# Reading an antibody interface with a stress-response A/B barrel protein

A tryptophan at the end of a helix is the most distinctive residue of this binding site, which also offers phenylalanines, aspartates and an asparagine. The target is a stress-response A/B barrel domain-containing protein from unclassified Verrucomicrobiae, and the binder is an antibody Fv.

Target sequence: MPVEWRTDGGFDWRLPKPGACPRVRAMVRHSVYFWLDPSLTDEQKAAFEGGLQALFRIDVVRSGSYGKAAATAVRPVTRNSFDYALVLEFDSVERHDAYQTHPEHDVFVNSFAAWFKEVLVFDTQF

Starting design: VH: QVQLQESGAELVRPGASVKLSCKASGYISIFDYDNWVKQRPGQGLEWIGNIRPYYGTTNYNQKFKDKATLTVDKSSNTAYIQLSSPTSEDSAVYYCTRNALRHTYWGQGTTLTVSA VL: DIQLTQSPALMSASPGEKVTMTCSASSSIYASYWYQQKPRSSPKPWIYLTSKLTSGVPARFSGSGSGTSYSLTISSMEAEDAATYYCQQLTQLPYTFGGGTKLELK

Folding the sequences together gives this model.
């Protein structure tokens, strides 16, 4: 038996109102794709992963995750040659901007930027 | 390819503040760092600190935190180091460098002489 | 601060000799970076990420190492290789340099 909606013509006031939900979705998603120098060792890659995880703890970051290129089918529109992707979510452009100048972000860039062959950034408004 | 052009040699008296410059060619990336490196005559290299030209954020070697102030003029792509209360120990060649991802570029160096 | 100790401070080599110099870190670093400096000239980037040669660096140069121990090797000394070589670490602020190895032509 499928789950049925109760449709008695009434409005369900138990649902959160727009803009009042404490689980507000991110206003800015900051997506970063890293191509690293191919000479990096597994130990160096582990250090880079630790650096990515440290970024999640910066106070203006609402949430974060990282991953590697997935083994999805190769297609003309697929750009999955990157080594790592980082996804951070911010509640506002202002919080994203504060992240960019945050001392812990500066530590990350100082520590690892010399390892980057290429970096692409996509910022999405939701 | 980035080219760095440093300001000319300086001769200053002890205590007279001095500001050295480093103009970079090209555009400023968010991943760029401008570093300053000191070399006294016949001595090795000392890292003073760096600055991100895009954001102006700085990192200092603790040894130099009370001596050097790093700034950048983003519109002219020019980094500066100001040396406070110079003494004879500050007489050196000062290099600026730019880290741009895996690439590092060096200026020609600026000789500072602090005379009595 | 991570201290980098270069050995030897001074060495000589005849044309054709193999040259090896070392850079020892007081704690583990992720990679070494090397610079060549000749008199009255700015340092030139030479080796980055421990083993990668900067564009234009002759193939007789190589770099290796891990952890706290790194080296620069010249497979066959040439007169133009006489210079002072510095190592640097970019693992932990401040980004310290080694004291240098002066390589002279014998």
């Amino acid at each position: 038996m499928p789950v049925e909606w109760r449709t008695d013509g009434g409005f369900d006031w138990r649902l959160p109102k727009p803009g009042a939900c404490p689980r507000v979705r991110a206003m800015v998603r900051h997506s970063v794709y890293f191509w690293l120098d191919p000479s990096l060792t597994d130990e160096q890659k582990a250090a880079f992963e630790g650096g990515l995880q440290a970024l999640f703890r910066i106070d203006v970051v609402r949430s974060g995750s990282y991953g590697k290129a997935a083994a999805t089918a190769v297609r003309p529109v697929t750009r999955n040659s990157f080594d790592y992707a980082l996804v951070l979510e911010f509640d506002s452009v202002e919080r994203h901007d504060a992240y960019q100048t945050h001392p812990e972000h500066d530590v990350f860039v100082n520590s690892f930027a010399a390892w980057f062959k290429e970096v692409l950034v996509f910022d999405t408004q939701f | 390819q980035v080219q760095l052009q440093e300001s000319g040699a300086e001769l200053v008296r002890p205590g007279a503040s001095v500001k050295l410059s480093c103009k970079a060619s090209g555009y400023i990336s968010i991943f760029d760092y401008d570093n300053w490196v000191k070399q006294r005559p016949g001595q090795g290299l000392e890292w003073i600190g760096n600055i991100r030209p895009y954001y102006g954020t700085t990192n200092y070697n603790q040894k130099f935190k009370d001596k050097a102030t790093l700034t950048v003029d983003k519109s002219s792509n020019t980094a500066y180091i100001q040396l406070s209360s110079p003494t004879s120990e500050d007489s050196a060649v000062y290099y600026c460098t730019r880290n741009a991802l895996r690439h590092t570029y060096w200026g020609q160096g600026t000789t500072l002489t602090v005379s009595a | 601060d991570i201290q980098l100790t270069q050995s030897p401070a001074l060495m000589s080599a005849s044309p054709g000799e193999k040259v090896t110099m070392t850079c020892s870190a007081s704690s583990s670093i992720y990679a070494s970076y090397w610079y060549q400096q000749k008199p009255r000239s700015s340092p030139k980037p030479w080796i980055y990420l421990t083993s990668k040669l900067t564009s234009g660096v002759p193939a007789r140069f190589s770099g290796s190492g891990s952890g706290t121990s790194y080296s620069l090797t010249i497979s066959s000394m040439e007169a133009e290789d006489a210079a002072t070589y510095y190592c640097q670490q970019l693992t932990q602020l401040p980004y310290t340099f080694g004291g240098g190895t002066k390589l002279e032509l014998k």

All structures and binding outcomes here come from computation, and none has been measured. Residues are numbered sequentially along each chain, without an antibody numbering scheme. Each mutant is made from the best design so far, called the incumbent, and compared with it. Replacements carry forward only when a mutant becomes the incumbent.

## 1. Heavy-chain Y33P

Is the Y33P mutant a better binder than the incumbent?

Result: No, it is predicted to be a far poorer binder. In CDR-H1, the tyrosine lies against target D106, V109 and N110 and hydrogen-bonds to D106 and N110. The proline mutant cannot be placed reliably on the target, so its contacts are unknown. Losing the aromatic ring and constraining the backbone are both plausible causes.

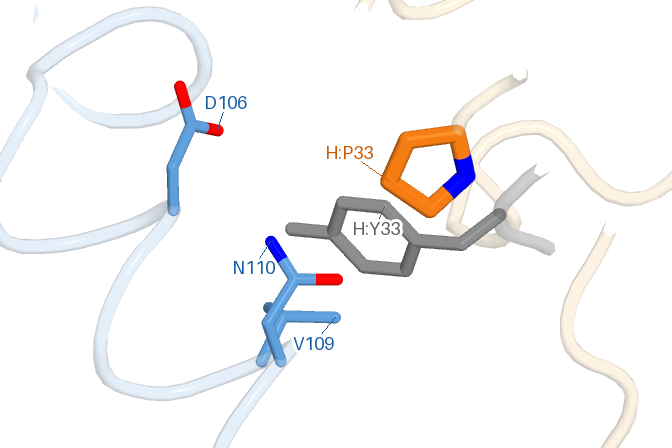
Heavy-chain Y33P, with the old side chain in gray, the new one in orange, and target D106, V109 and N110 in blue. The close-ups each come from a single predicted structure, whose polar contacts are dashed; the description keeps to bonds found in a majority of the models.

## 2. Heavy-chain F31L

Would F31L be expected to raise or lower binding?

Result: Neither; predicted binding is about the same. This CDR-H1 phenylalanine rests against target F116 and V119. Leucine keeps those contacts and also reaches V109, suggesting that this nonpolar patch accepts an aliphatic side chain as readily as a ring.

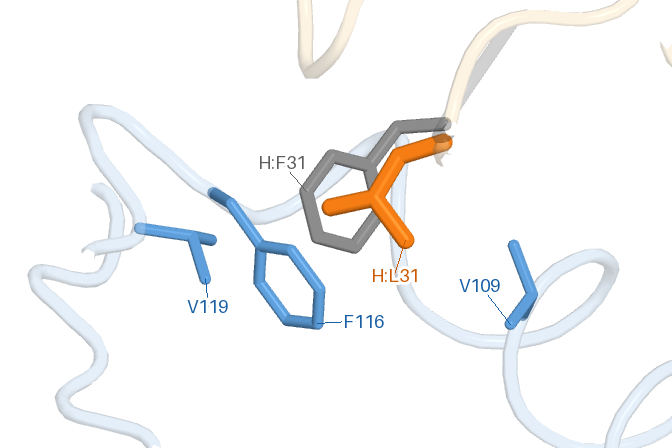
Heavy-chain F31L beside target V109, F116 and V119.

## 3. Heavy-chain Y55F

Does the Y55F mutant bind more tightly than the incumbent?

Result: No, modelled binding is essentially unchanged. Removing the hydroxyl from this CDR-H2 tyrosine ends its hydrogen bond to target Q100, while the ring still meets Q100 and T101. Heavy-chain T57 also loses contact with target T101. The hydrogen bond seems to add little, perhaps because water serves the glutamine equally well.

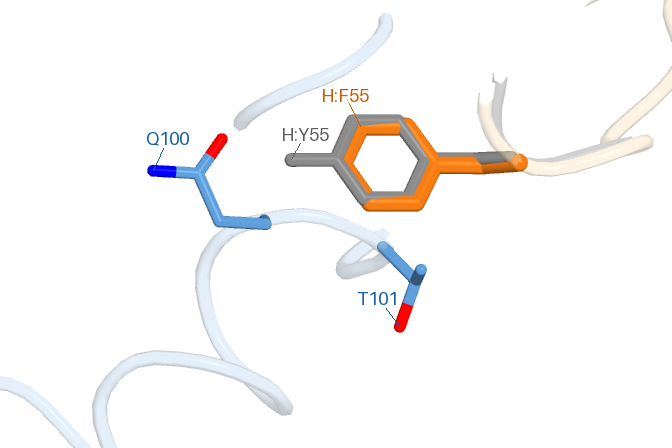
Heavy-chain Y55F with target Q100 and T101.

## 4. Heavy-chain R102M

Does the R102M mutant lose or gain affinity?

Result: Neither gain nor loss is predicted. The CDR-H3 arginine forms a salt bridge with target D37 and lies against D37, F116 and K117. Methionine, long but uncharged, retains only the F116 and K117 contacts. The length of the side chain may therefore matter more than its charge.

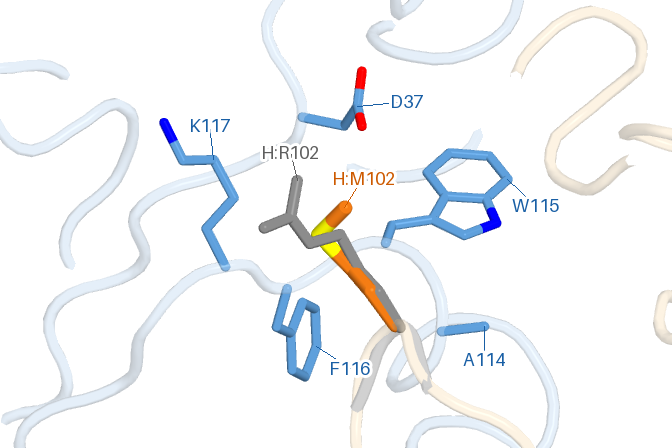
Heavy-chain R102M among target D37, W115, F116 and K117.

## 5. Heavy-chain Y33D

Is Y33D an upgrade?

Result: No, it is a predicted downgrade. Aspartate only grazes target N110, giving up the tyrosine's hydrogen bonds and its packing across D106, V109 and N110. Heavy-chain R52 also loses its hydrogen bond to the target Q100 backbone. Aspartate is probably too short to fill the space, and its charge may be unwelcome near target D106.

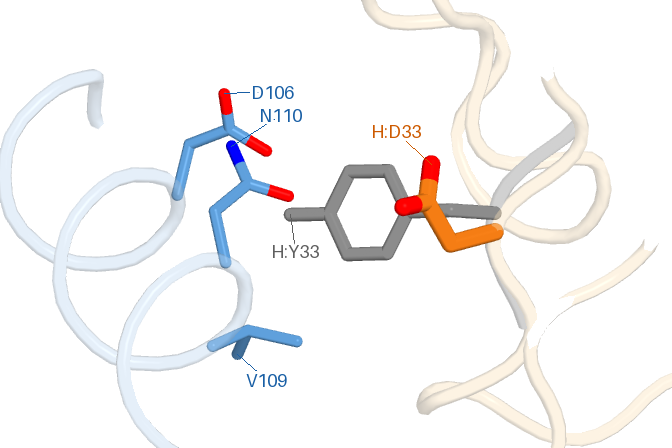
Heavy-chain Y33D with target D106, V109 and N110.

## 6. Light-chain K52R

Does K52R make a better binder than the incumbent?

Result: Yes, it is predicted to be the better binder, and it becomes the incumbent. The CDR-L2 lysine forms a salt bridge with target D37 and touches S39. Arginine preserves both interactions and adds packing against D37. Its broad, flat guanidinium group may cover this target loop better than the small tip of lysine.

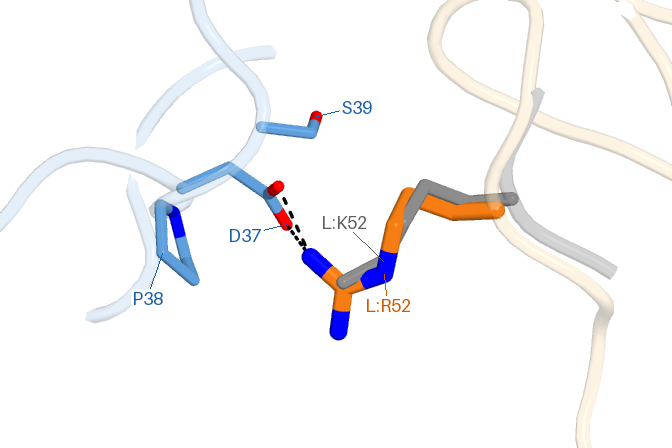
Light-chain K52R beside target D37, P38 and S39.

## 7. Heavy-chain N50F/Y55W

Would N50F/Y55W be expected to raise or lower binding?

Result: Lower it, according to the prediction. In CDR-H2, position 50 trades a hydrogen bond to target N110 for packing against D106. Tryptophan at 55 still meets target Q100 and T101 but lacks the hydrogen bond to Q100.

Nearby, heavy-chain N59 loses its hydrogen bond to target D106, while heavy-chain R52 gains a salt bridge there. Light-chain R52 exchanges packing on target D37 for a hydrogen bond to S39. A nonpolar ring at heavy-chain 50 may disrupt a polar network, but neither replacement is tested alone.

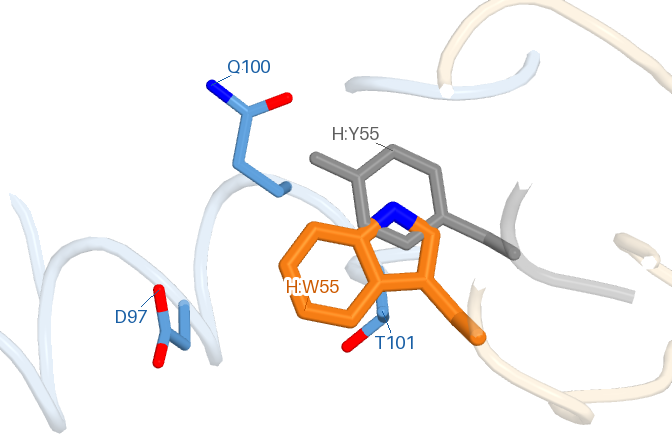
Heavy-chain Y55W with target D97, Q100 and T101.

## 8. Heavy-chain L101V

Does the L101V mutant hold the target more tightly?

Result: No; computed binding is weaker. Both side chains touch target F116 from CDR-H3. Elsewhere, light-chain Y95 loses its hydrogen bond to the target N110 backbone, heavy-chain R52 gains a salt bridge with target D106, and light-chain Y30 reaches target S111. These mixed changes do not clearly explain the loss, though the shorter, beta-branched valine may fit less snugly.

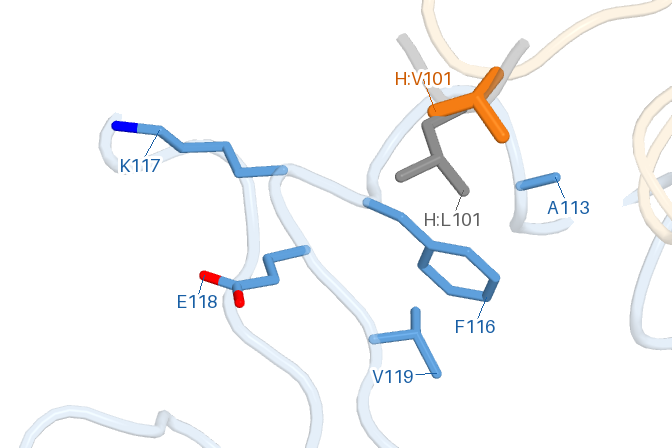
Heavy-chain L101V among target A113, F116, K117 and V119.

## 9. Light-chain Y30F

Does Y30F bring a loss or a gain in affinity?

Result: Neither, as modelled. This CDR-L1 residue hydrogen-bonds to target Q44 through its backbone, so phenylalanine keeps that bond. The ring stays against target A47 and W115, and the lost contact with F112 appears dispensable.

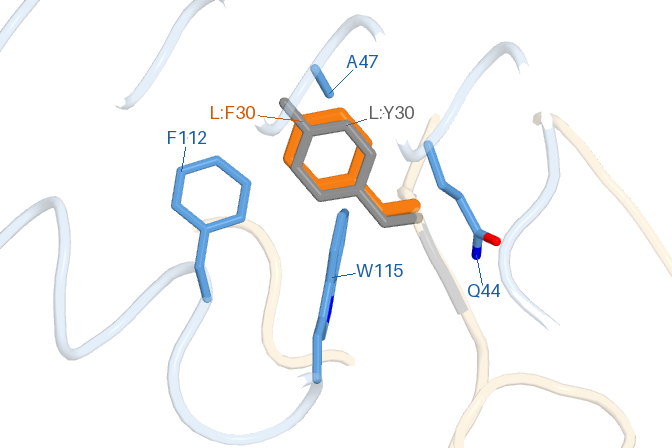
Light-chain Y30F with target Q44, A47, F112 and W115.

## 10. Heavy-chain T57I/light-chain R52N

Is this pair of replacements an upgrade?

Result: Yes, a predicted upgrade, and both pass into the new incumbent. In CDR-H2, isoleucine rests against target T101 as threonine does, but offers more nonpolar surface. The light-chain asparagine gives up arginine's packing and its salt bridge with target D37, and instead hydrogen-bonds to S39.

Heavy-chain Y33 gains a hydrogen bond to the target N110 backbone, and heavy-chain R102 gains packing against target D37. Heavy-chain R52 swaps its bond to the target Q100 backbone for a salt bridge with D106. With changes so widespread, neither replacement can take the credit alone.

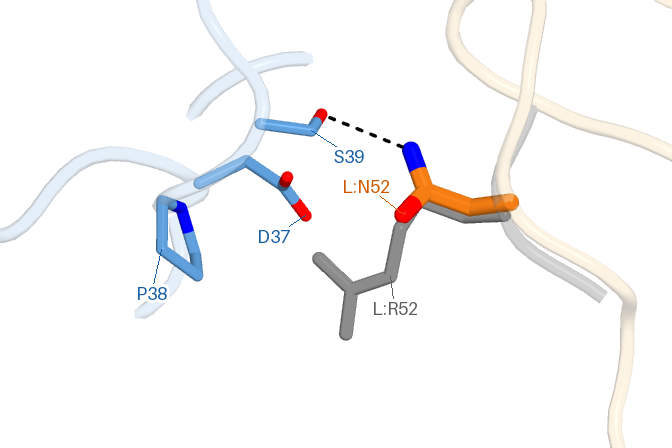
Light-chain R52N beside target D37, P38 and S39.

## 11. Heavy-chain Y55H

Is the Y55H mutant a better binder than the incumbent?

Result: No, they are predicted to be on par. Histidine stays against target T101 but loses the tyrosine's hydrogen bond and packing with Q100. Heavy-chain R102 trades packing on target D37 for a backbone-to-backbone hydrogen bond with F116. Together with Y55F, this suggests that different rings serve here and that contact with target Q100 is optional.

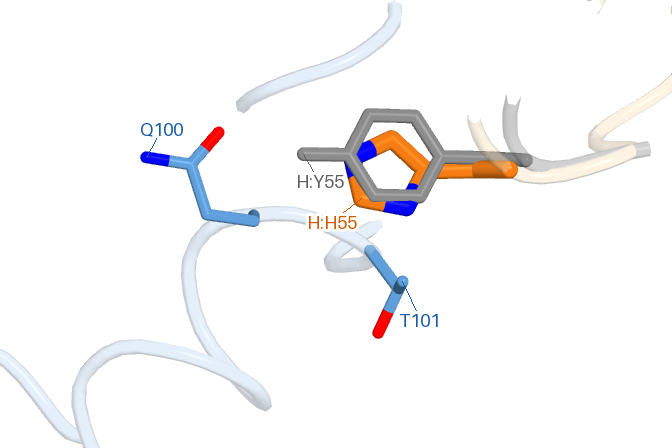
Heavy-chain Y55H with target Q100 and T101.

## 12. Light-chain Y30F

On the present incumbent, would Y30F raise or lower binding?

Result: Neither; it is again expected to leave binding about the same. Phenylalanine keeps the backbone bond to target Q44 and the packing on A47 and W115, while losing F112. Heavy-chain R102 stops packing against target D37 and F116 but gains a backbone hydrogen bond with F116. The hydroxyl seems unnecessary in either background.

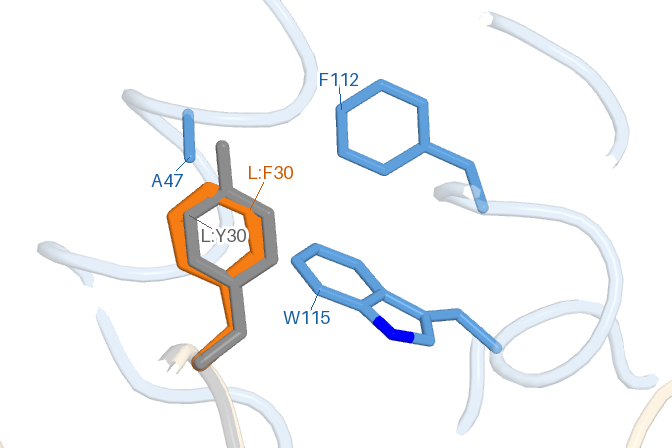
Light-chain Y30F beside target A47, F112 and W115.

## 13. Heavy-chain R52Y

Does the R52Y mutant bind more tightly than the incumbent?

Result: No; predicted binding is far weaker. In the incumbent, this CDR-H2 arginine forms a salt bridge with target D106 and leans against V109. No dependable arrangement of the complex emerges with tyrosine. A rigid, neutral ring cannot supply the charge pairing and may not fit where the flexible arginine does.

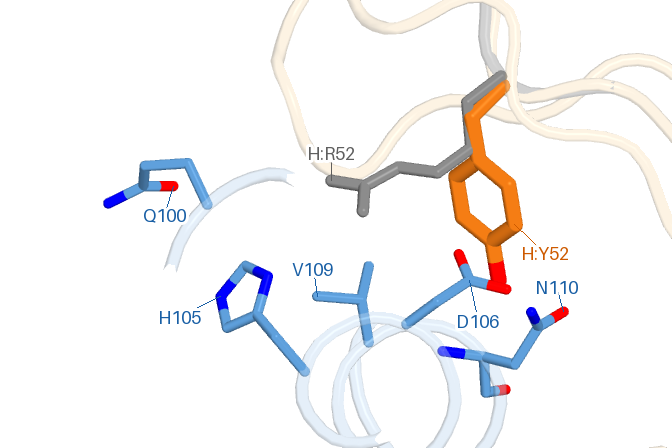
Heavy-chain R52Y laid onto the incumbent's pose, with target Q100, H105, D106, V109 and N110.

## 14. Light-chain Y95Q

Does the Y95Q mutant lose or gain affinity?

Result: It gains predicted affinity and becomes the incumbent. The CDR-L3 tyrosine presses against target N110 and hydrogen-bonds to its side chain and backbone, whereas glutamine hardly reaches it. Meanwhile, the backbone of light-chain T91 gains a hydrogen bond to target S111. The contacts at position 95 do not explain the gain; possibly, removing the bulky ring lets the loop settle more favorably.

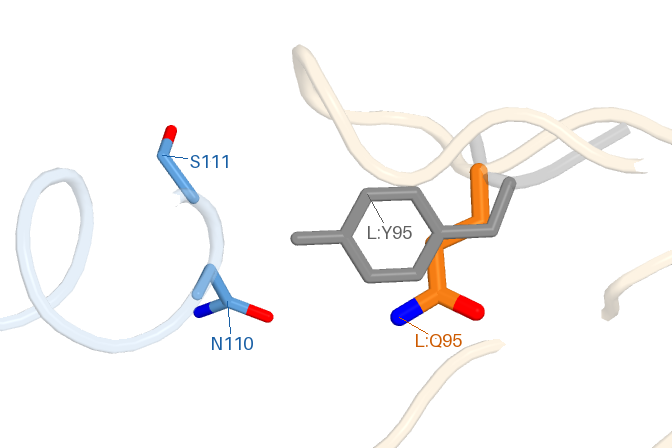
Light-chain Y95Q with target N110 and S111.

## 15. Heavy-chain Y33F

Is Y33F an upgrade?

Result: No, the prediction is more of a sidegrade. Phenylalanine loses all the tyrosine's hydrogen bonds to target D106 and N110, along with its packing on D106, but stays against V109 and N110. Set beside the proline and aspartate mutants, this suggests that the aromatic ring matters more than the hydroxyl.

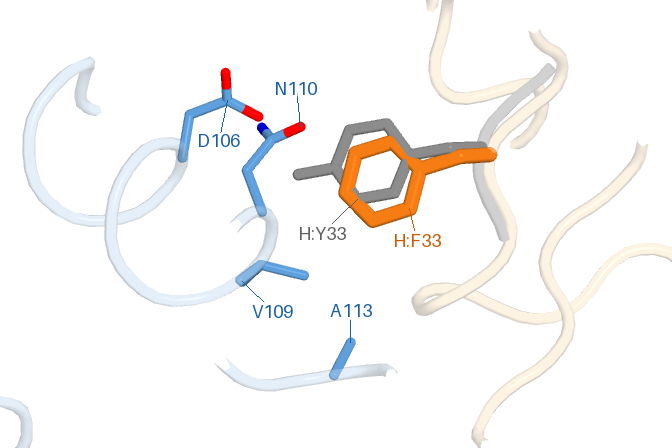
Heavy-chain Y33F among target D106, V109, N110 and A113.

## 16. Heavy-chain Y33P/Y55E

Does Y33P/Y55E make a better binder than the incumbent?

Result: No, it is computed to be a far poorer binder. Proline only brushes target N110, losing the tyrosine's bonds and packing along the helix. Glutamate at 55 gives up target T101 and scarcely meets Q100.

Heavy-chain F31, R52 and R102 lose packing on target A113, V109 and D37, respectively, although light-chain Y33 gains a hydrogen bond to target W115. Given the first mutant, proline could account for the decline, so the effect of glutamate remains unknown.

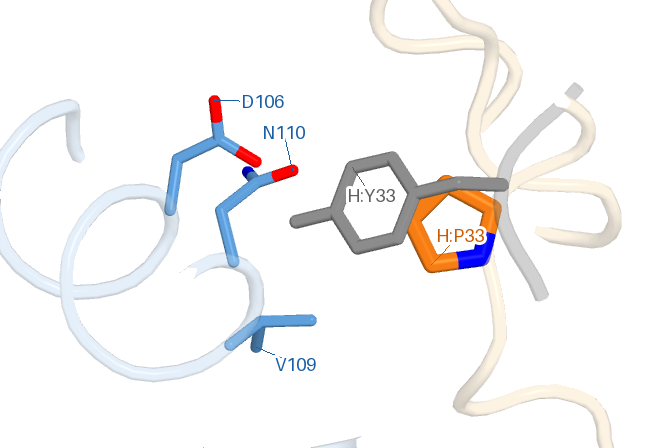
Heavy-chain Y33P beside target D106, V109 and N110.

## The final design

The best design overall is mutant 14, carrying heavy-chain T57I and light-chain K52N/Y95Q relative to the start. It is predicted to bind far better than the starting design, and its interface is modelled with confidence.

Final sequence: VH: QVQLQESGAELVRPGASVKLSCKASGYISIFDYDNWVKQRPGQGLEWIGNIRPYYGITNYNQKFKDKATLTVDKSSNTAYIQLSSPTSEDSAVYYCTRNALRHTYWGQGTTLTVSA VL: DIQLTQSPALMSASPGEKVTMTCSASSSIYASYWYQQKPRSSPKPWIYLTSNLTSGVPARFSGSGSGTSYSLTISSMEAEDAATYYCQQLTQLPQTFGGGTKLELK

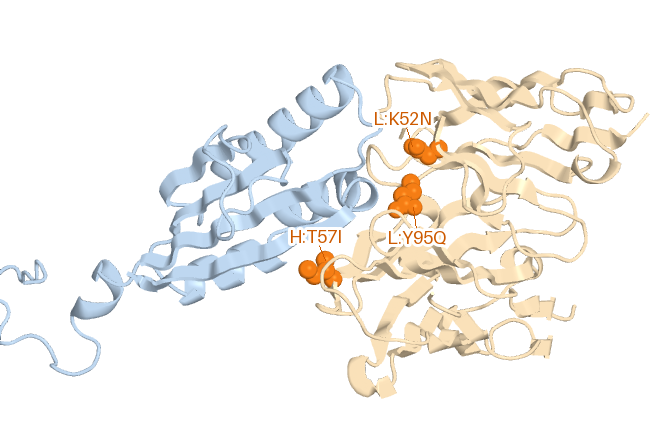
The whole final complex, with the target in pale blue, the binder in pale orange, and side chains that differ from the start as orange spheres.

## What this target wants from a binder

Along the target helix bearing D106, V109 and N110, the predictions favor tyrosine or phenylalanine at heavy-chain 33 and arginine at heavy-chain 52, with heavy-chain N50 and N59 as polar partners. At light-chain 95 they prefer glutamine to tyrosine, despite its sparser contact.

Around target F116, they favor leucine over valine at heavy-chain 101, and accept phenylalanine or leucine at heavy-chain 31 and arginine or methionine at heavy-chain 102. Target W115 is met by light-chain L49, which is never varied, and by either tyrosine or phenylalanine at light-chain 30.

Near target T101, heavy-chain 55 tolerates tyrosine, phenylalanine or histidine. At light-chain 52, arginine is favored over lysine, and asparagine combined with heavy-chain I57 fares better still, so a positive charge there is not required.

The predictions advise against proline or aspartate at heavy-chain 33, tyrosine at heavy-chain 52, valine at heavy-chain 101, and the heavy-chain N50F/Y55W pair.